Researcher: The target is a nucleotide pyrophosphohydrolase from Reticulibacter mediterranei, possibly just one domain: MEVSEMILMTRRVTRLFDKLVDEWQPSVMVTELVGEVGTLADSIMIREGHRPPRKSNDTIDLEDDVVDVLFMLIRIADHYDIDLEQAYKNMILETHEKLERRLHDRTVSKNGTSWQSS

The starting nanobody, numbered sequentially along its chain, is: QVQLQESGGGLEQAGDSLRLSCAASGLTDSGRYMGWFRQAPGKEREFVAYISRDGGSTYYTNSVKGRFTISRDNAKNTVYLQMNSLKPEDTAVYYCARAKNFWRGILPEDVHYWGQGTQVTVSS

Folding the sequences together gives this model.
Amino acid sequence: MEVSEMILMTRRVTRLFDKLVDEWQPSVMVTELVGEVGTLADSIMIREGHRPPRKSNDTIDLEDDVVDVLFMLIRIADHYDIDLEQAYKNMILETHEKLERRLHDRTVSKNGTSWQSS
Amino acid sequence: QVQLQESGGGLEQAGDSLRLSCAASGLTDSGRYMGWFRQAPGKEREFVAYISRDGGSTYYTNSVKGRFTISRDNAKNTVYLQMNSLKPEDTAVYYCARAKNFWRGILPEDVHYWGQGTQVTVSS
């Protein structure tokens, strides 16, 4: 599934949702995002042994927790007309190039310009 | 184990008010929302209202907006539905519900816990 398809599927769900309840304002979107991040954090802390397991049969479902956060981010991006795929591509490609250049500069600096010394 | 117990249903006249209560116990799950669904005879169970654990977020189905108010008392682990300006169309069994989040939990299939239901009947 491509990112563009994921966004289109989210819009279809959101349109149905908006027929049942009020269209969300940005303040609702960010509040719900924080809630989902809190749930994900708790699940990770339990899985990594930093918190005791929840009582009863509560099964940690990290898949649900992660996709719920992603859903909220897609909603926010769509509300502000952010091209999420392009913004992510730009960020990751720029970061990759900067890291390669930093590692190259470290290698060149260590070796110096010593064509006569070989 | 999570248990939900509704109360407050009854017979009312159109235009009257009624308050439903849902007492919750065994809240050991990750649910962030509690609220109400209703089921009229011959119809599917439908979302009515949700309130977040901290009480800061509330959501209503469009047909009850402005007439129904959801609230909670965390000291008593109880959620209330104040139903004003009742209409015959509000006649249904009202179910307390608990869900992880509101957008999944608007669908009955994604509700984690249900109460037993309380009947509300509104005559004209």

How does it sit?

Modeller: All structures and binding effects here are computed, not measured. In CDR3, Phe102, Trp103 and Ile106 cover a hydrophobic patch around target Phe17, while Lys100, Asn101 and Arg104 meet acidic helix residues around target Asp68. CDR1's Arg32 and Tyr33 and CDR2's Tyr59 converge on target Glu32. This design is our initial reference.

Researcher: Describe the change in predicted affinity from N101I/L107T.

Modeller: Predicted affinity falls, with no reliable pose. Binder Asn101 hydrogen-bonds to target Glu36 and Asp68, which isoleucine's side chain cannot do. That is the likelier cause, since binder Leu107 has no stable contact.

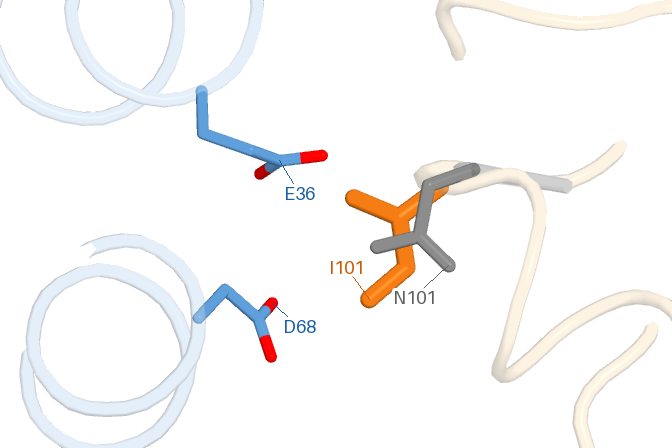
N101I beside target Glu36 and Asp68, with the old side chain gray, the new one orange and target residues blue. Dashes in these pictures mark polar contacts in a single prediction; a bond that most other predictions lack is treated as absent in the text.

Researcher: Should D29Y/Y33S/S57N/Y59I be considered a gain-of-binding variant?

Modeller: No, it is predicted to lose binding. The pose shifts, and the binder's new Asn57 hydrogen-bonds to target Thr31 and Glu32. But both tyrosine bonds to Glu32 disappear, as do binder Arg32's salt bridges, apparently a poor trade.

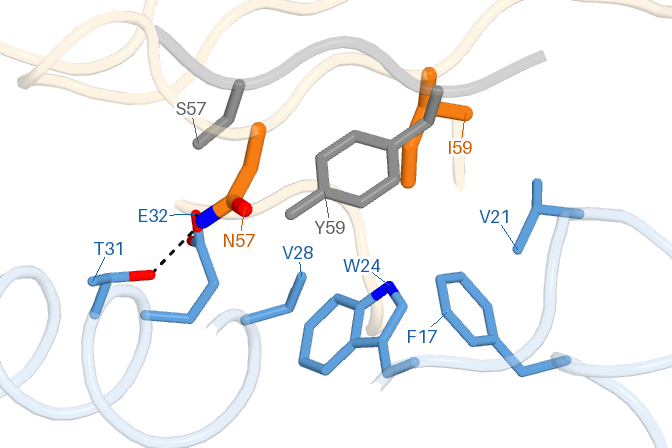
Y59I and S57N with target Val21, Val28, Thr31 and Glu32.

Researcher: Does F102Q/I106L make a weaker binder?

Modeller: Yes, weaker in the prediction, and its placement is uncertain. Binder Phe102 lies against target Phe17, Val21 and Trp24, where polar glutamine probably fits poorly. Reshaping binder Ile106, which touches target Phe17 and Leu20, may contribute.

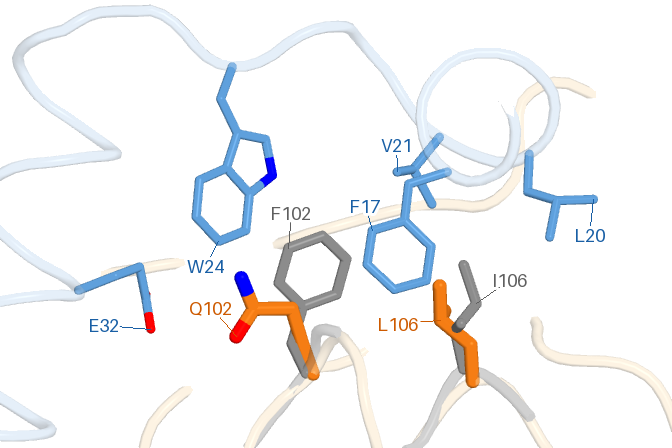
F102Q and I106L with target Phe17, Leu20, Val21 and Trp24.

Researcher: Is Y33K/W103S predicted to be the better binder?

Modeller: No, predicted far worse, without a dependable pose. Binder Trp103 spans target residues including Phe17, Trp24, Phe71 and Met72, and serine would leave that surface largely uncovered. Binder Tyr33's ring is also removed from target Glu32.

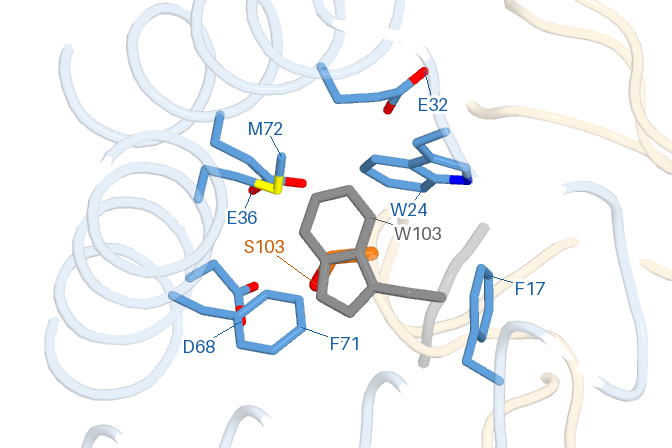
W103S laid onto the reference pose, with target Phe17, Trp24, Phe71 and Met72.

Researcher: How does predicted affinity change with R32G/R104S?

Modeller: It falls sharply, and no convincing pose emerges. In the reference, binder Arg32 forms salt bridges with target Glu32 and Glu36, and binder Arg104 with target Asp64 and Asp68. Losing positive charge against this acidic face plausibly hurts, but the pair cannot show which arginine matters.

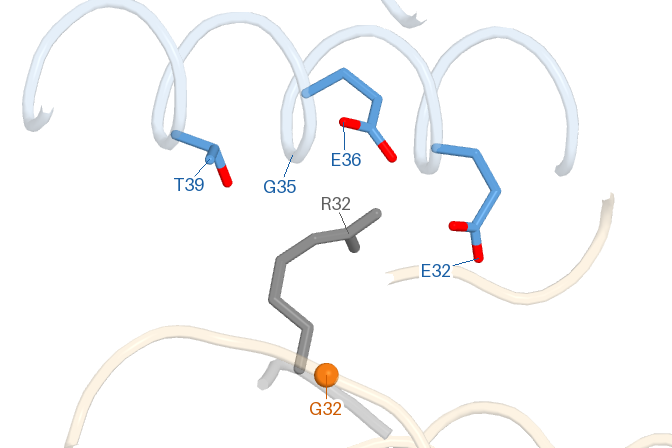
R32G with target Glu32, Gly35 and Glu36.

Researcher: Does T28L/Y33H/Y59G/R104Q gain binding?

Modeller: No, it shows a large predicted loss and cannot be placed reliably. Both binder tyrosines that bond to target Glu32 are gone, and glutamine cannot reproduce binder Arg104's salt bridges. Any effect of replacing binder Thr28, against target Lys55, is obscured.

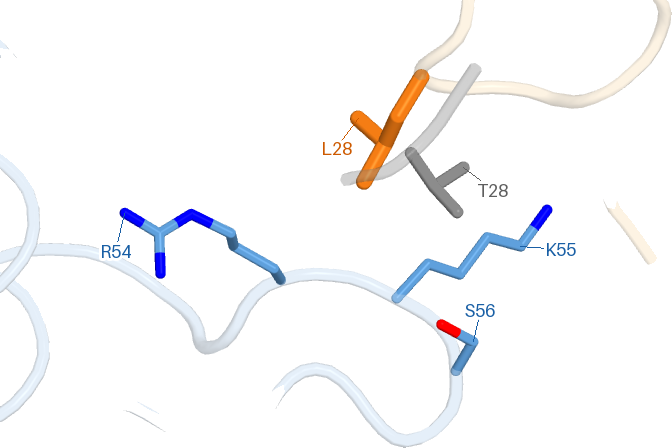
T28L laid onto the reference pose, with target Arg54, Lys55 and Ser56.

Researcher: Might Y59L/N101D weaken the binder?

Modeller: Yes, it is predicted weaker, with an uncertain pose. Leucine lacks the hydroxyl that binder Tyr59 offers target Glu32. Aspartate keeps binder Asn101's shape but would put negative charge beside target Glu36 and Asp68, probably replacing hydrogen bonds with repulsion.

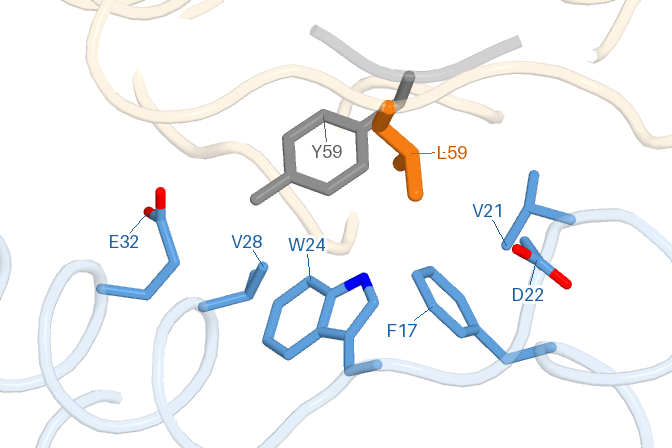
Y59L with target Trp24, Val28 and Glu32.

Researcher: Does R32G/Y33S/Y59V/I106V come out as the better binder?

Modeller: No, predicted worse, and the pose is unresolved. The binder loses Arg32, Tyr33 and Tyr59, all partners of target Glu32, which may be the main cost. Valine at binder position 106 also offers less bulk to target Phe17 and Leu20.

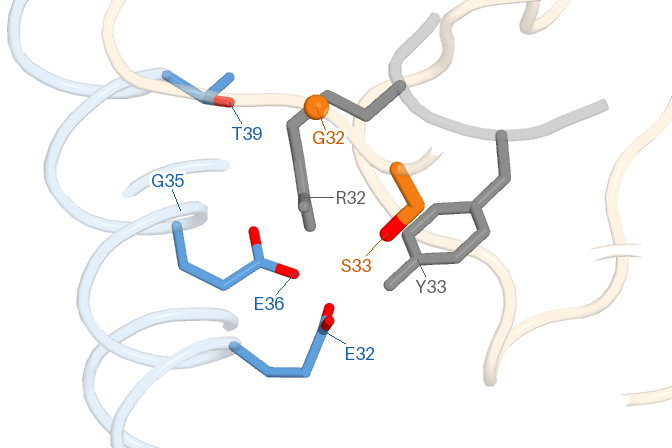
R32G and Y33S with target Glu32, Gly35 and Glu36.

Researcher: What happens to predicted affinity with S57Y/F102Y/R104Y/I106V?

Modeller: It drops steeply, leaving no trustworthy pose. Binder Arg104's charge is lost again, and tyrosine at binder position 102 brings a hydroxyl to the hydrophobic patch. Either could hurt, as could added bulk at binder Ser57, which only grazes target Thr31 and Glu32.

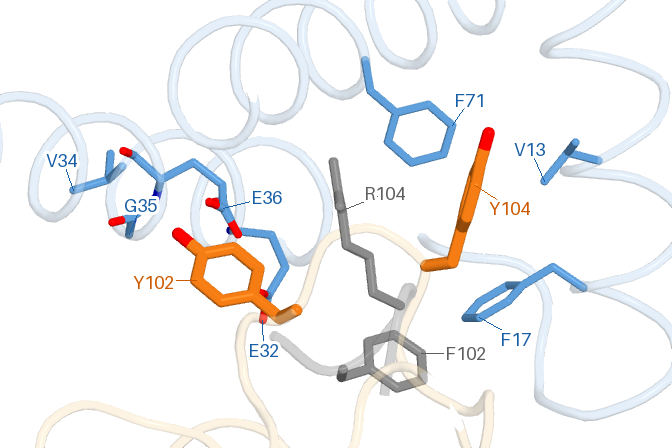
F102Y and R104Y laid onto the reference pose, with target Phe17, Glu32, Glu36 and Phe71.

Researcher: Would T28R/R32G count as a gain of binding?

Modeller: No, predicted binding is about neutral, so the reference stays. Binder Arg32's salt bridges vanish, but the new Arg28 rests against target Pro52 and Arg54, with a backbone hydrogen bond to the latter. Binder Lys100 adds a salt bridge to target Asp64. These gains may compensate. Arg32 is dispensable here, suggesting that R104S weighs heavily in R32G/R104S.

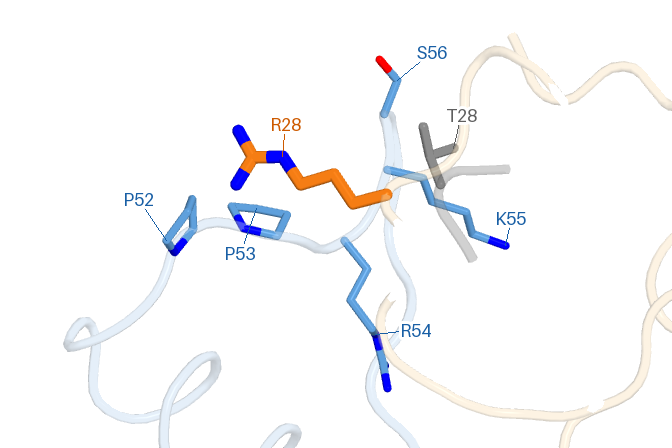
T28R with target Pro52, Arg54 and Lys55.

Researcher: Is the binder weaker with Y33K/F102W?

Modeller: Yes, far weaker by prediction, with no credible pose. Lysine could in principle pair with target Glu32, but lacks binder Tyr33's flat packing surface. Tryptophan may also be too bulky for binder Phe102's place beside target Phe17 and Trp24.

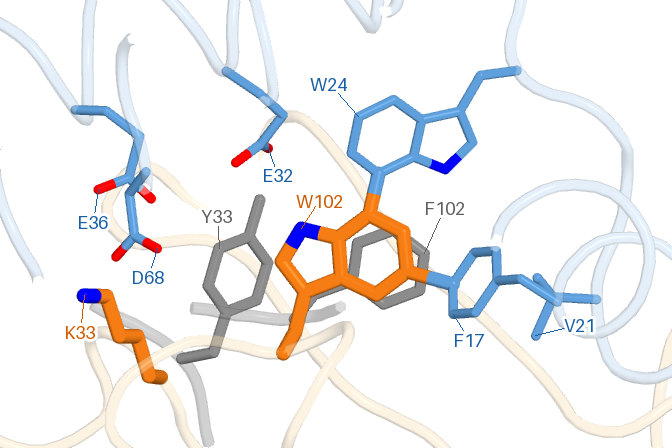
F102W and Y33K with target Phe17, Trp24 and Glu32.

Researcher: Is Y33H/S57P/W103F/R104I predicted to bind better?

Modeller: No, predicted far worse, and it finds no settled position. Isoleucine cannot replace binder Arg104's salt bridges, histidine may miss Tyr33's bond to target Glu32, and proline could distort CDR2. The smaller ring at binder position 103 cannot be judged amid those changes.

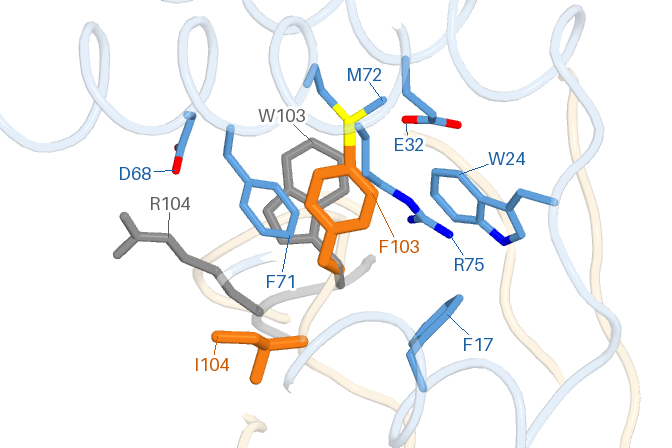
W103F and R104I with target Phe17, Trp24, Asp68 and Phe71.

Researcher: Describe the effect of L27P/F102V on predicted affinity.

Modeller: It rises greatly, and this becomes the reference. Binder Leu27 has no lasting contact, whereas Pro27 nestles against target loop residues Lys55 and Ser56, perhaps also stiffening CDR1. Binder Val102 keeps target Phe17 and Trp24 but lets go of Val21, and binder Tyr59 now reaches Trp24. A compact hydrophobic residue may seat better, though the mutations' shares are unknown.

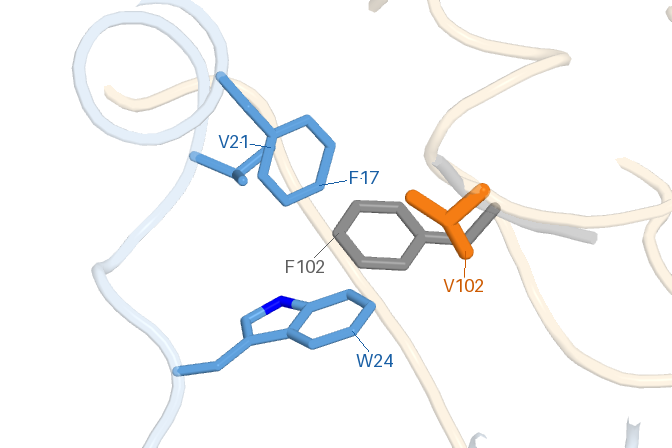
F102V with target Phe17, Val21 and Trp24.

Researcher: Should W103F/L107V, added to that, be considered a gain?

Modeller: Yes, it gains predicted binding, and both mutations carry forward. Binder Phe103 keeps target Phe17 and Phe71 and adds Val13, giving up tryptophan's other contacts, including acidic Glu32, Glu36 and Asp68. A purely hydrocarbon ring may suit this pocket better. Binder position 107 stays out of steady contact, though an indirect effect is possible.

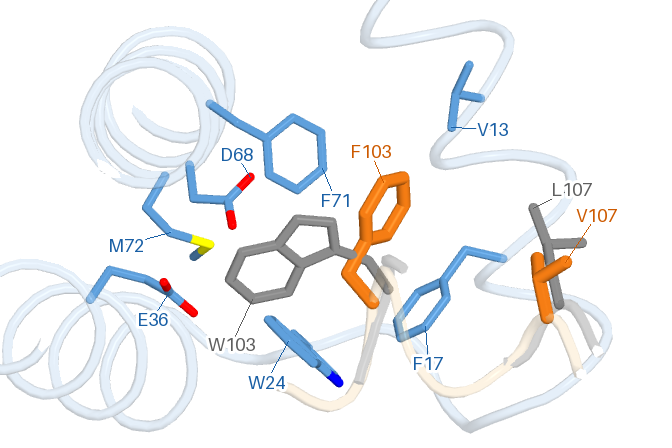
W103F and L107V with target Val13, Phe17 and Phe71.

Researcher: Does D29S/S30R/G31D/D110G make the binder weaker?

Modeller: Not weaker; predicted stronger, in fact, making it the new reference. Binder Ser30 only brushes target Asp58, whereas Arg30 forms a salt bridge with target Asp65 and hydrogen-bonds to Ser43. Arg30's backbone and binder Ser29 both bond to Asp58, and binder Thr28 gains a backbone bond to target Ser56. This network plausibly outweighs placing binder Asp31 near the like-charged Asp58. Binder Gly110 makes no stable contact.

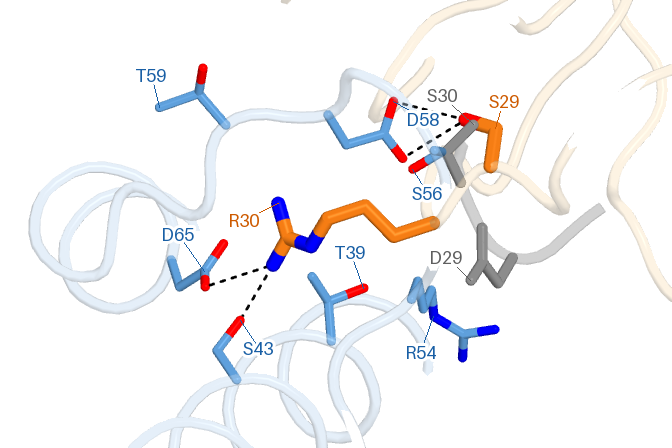
S30R and D29S with target Ser43, Arg54, Asp58 and Asp65.

Researcher: Is P27L/S29D/D31L/I106L predicted to be the better binder?

Modeller: No, predicted worse, so the reference stands. Binder Pro27's packing is largely lost, along with the hydrogen bonds from binder Ser29 and Tyr113 to target Asp58 and from Thr28 to target Ser56. Binder Leu31 removes a charge conflict and Leu106 adds target Val21, but these apparently cannot offset the looser hold on the target loop.

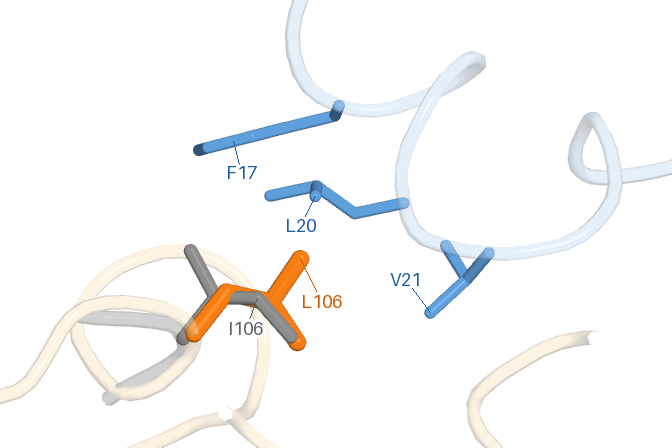
I106L with target Phe17, Leu20 and Val21.

Researcher: Which design is best overall, and what does this target want?

Modeller: The best carries L27P/D29S/S30R/G31D/F102V/W103F/L107V/D110G, with a confidently modelled interface and far better predicted binding than the start: QVQLQESGGGLEQAGDSLRLSCAASGPTSRDRYMGWFRQAPGKEREFVAYISRDGGSTYYTNSVKGRFTISRDNAKNTVYLQMNSLKPEDTAVYYCARAKNVFRGIVPEGVHYWGQGTQVTVSS

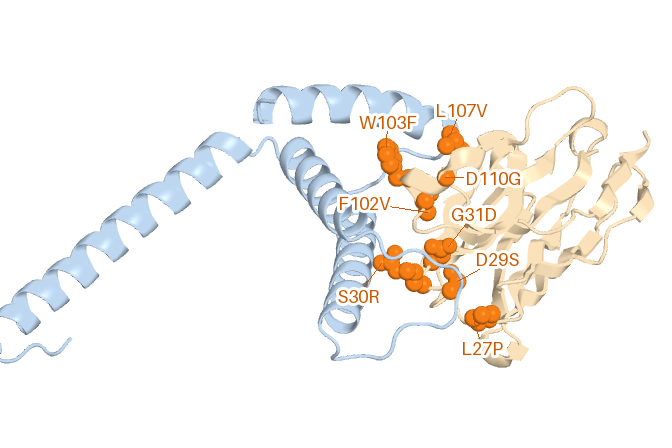
The final complex, target pale blue and binder pale orange, with side chains differing from the start as orange spheres.

Modeller: Every design changes several positions, so individual preferences are inferences. Over the hydrophobic patch around target Phe17, the predictions favor binder Val102, Phe103 and Ile106: nonpolar side chains that fit, not simply the largest.

Against target Glu36, Asp64, Asp65 and Asp68, they favor positive charge and hydrogen-bond donors, supplied by binder Arg30, Lys100, Asn101 and Arg104, although Lys100 is never varied. Target Glu32 appears to want binder Tyr33 and Tyr59, while binder Arg32 is more negotiable. Along the target loop from Arg54 to Asp58, binder Pro27, Ser29 and Arg30 are favored for packing and hydrogen bonding.

The predictions argue against polar or oversized side chains at binder position 102, a tiny one at 103, an acidic or hydrophobic one at 101, and giving up Arg104 or the tyrosines at 33 and 59.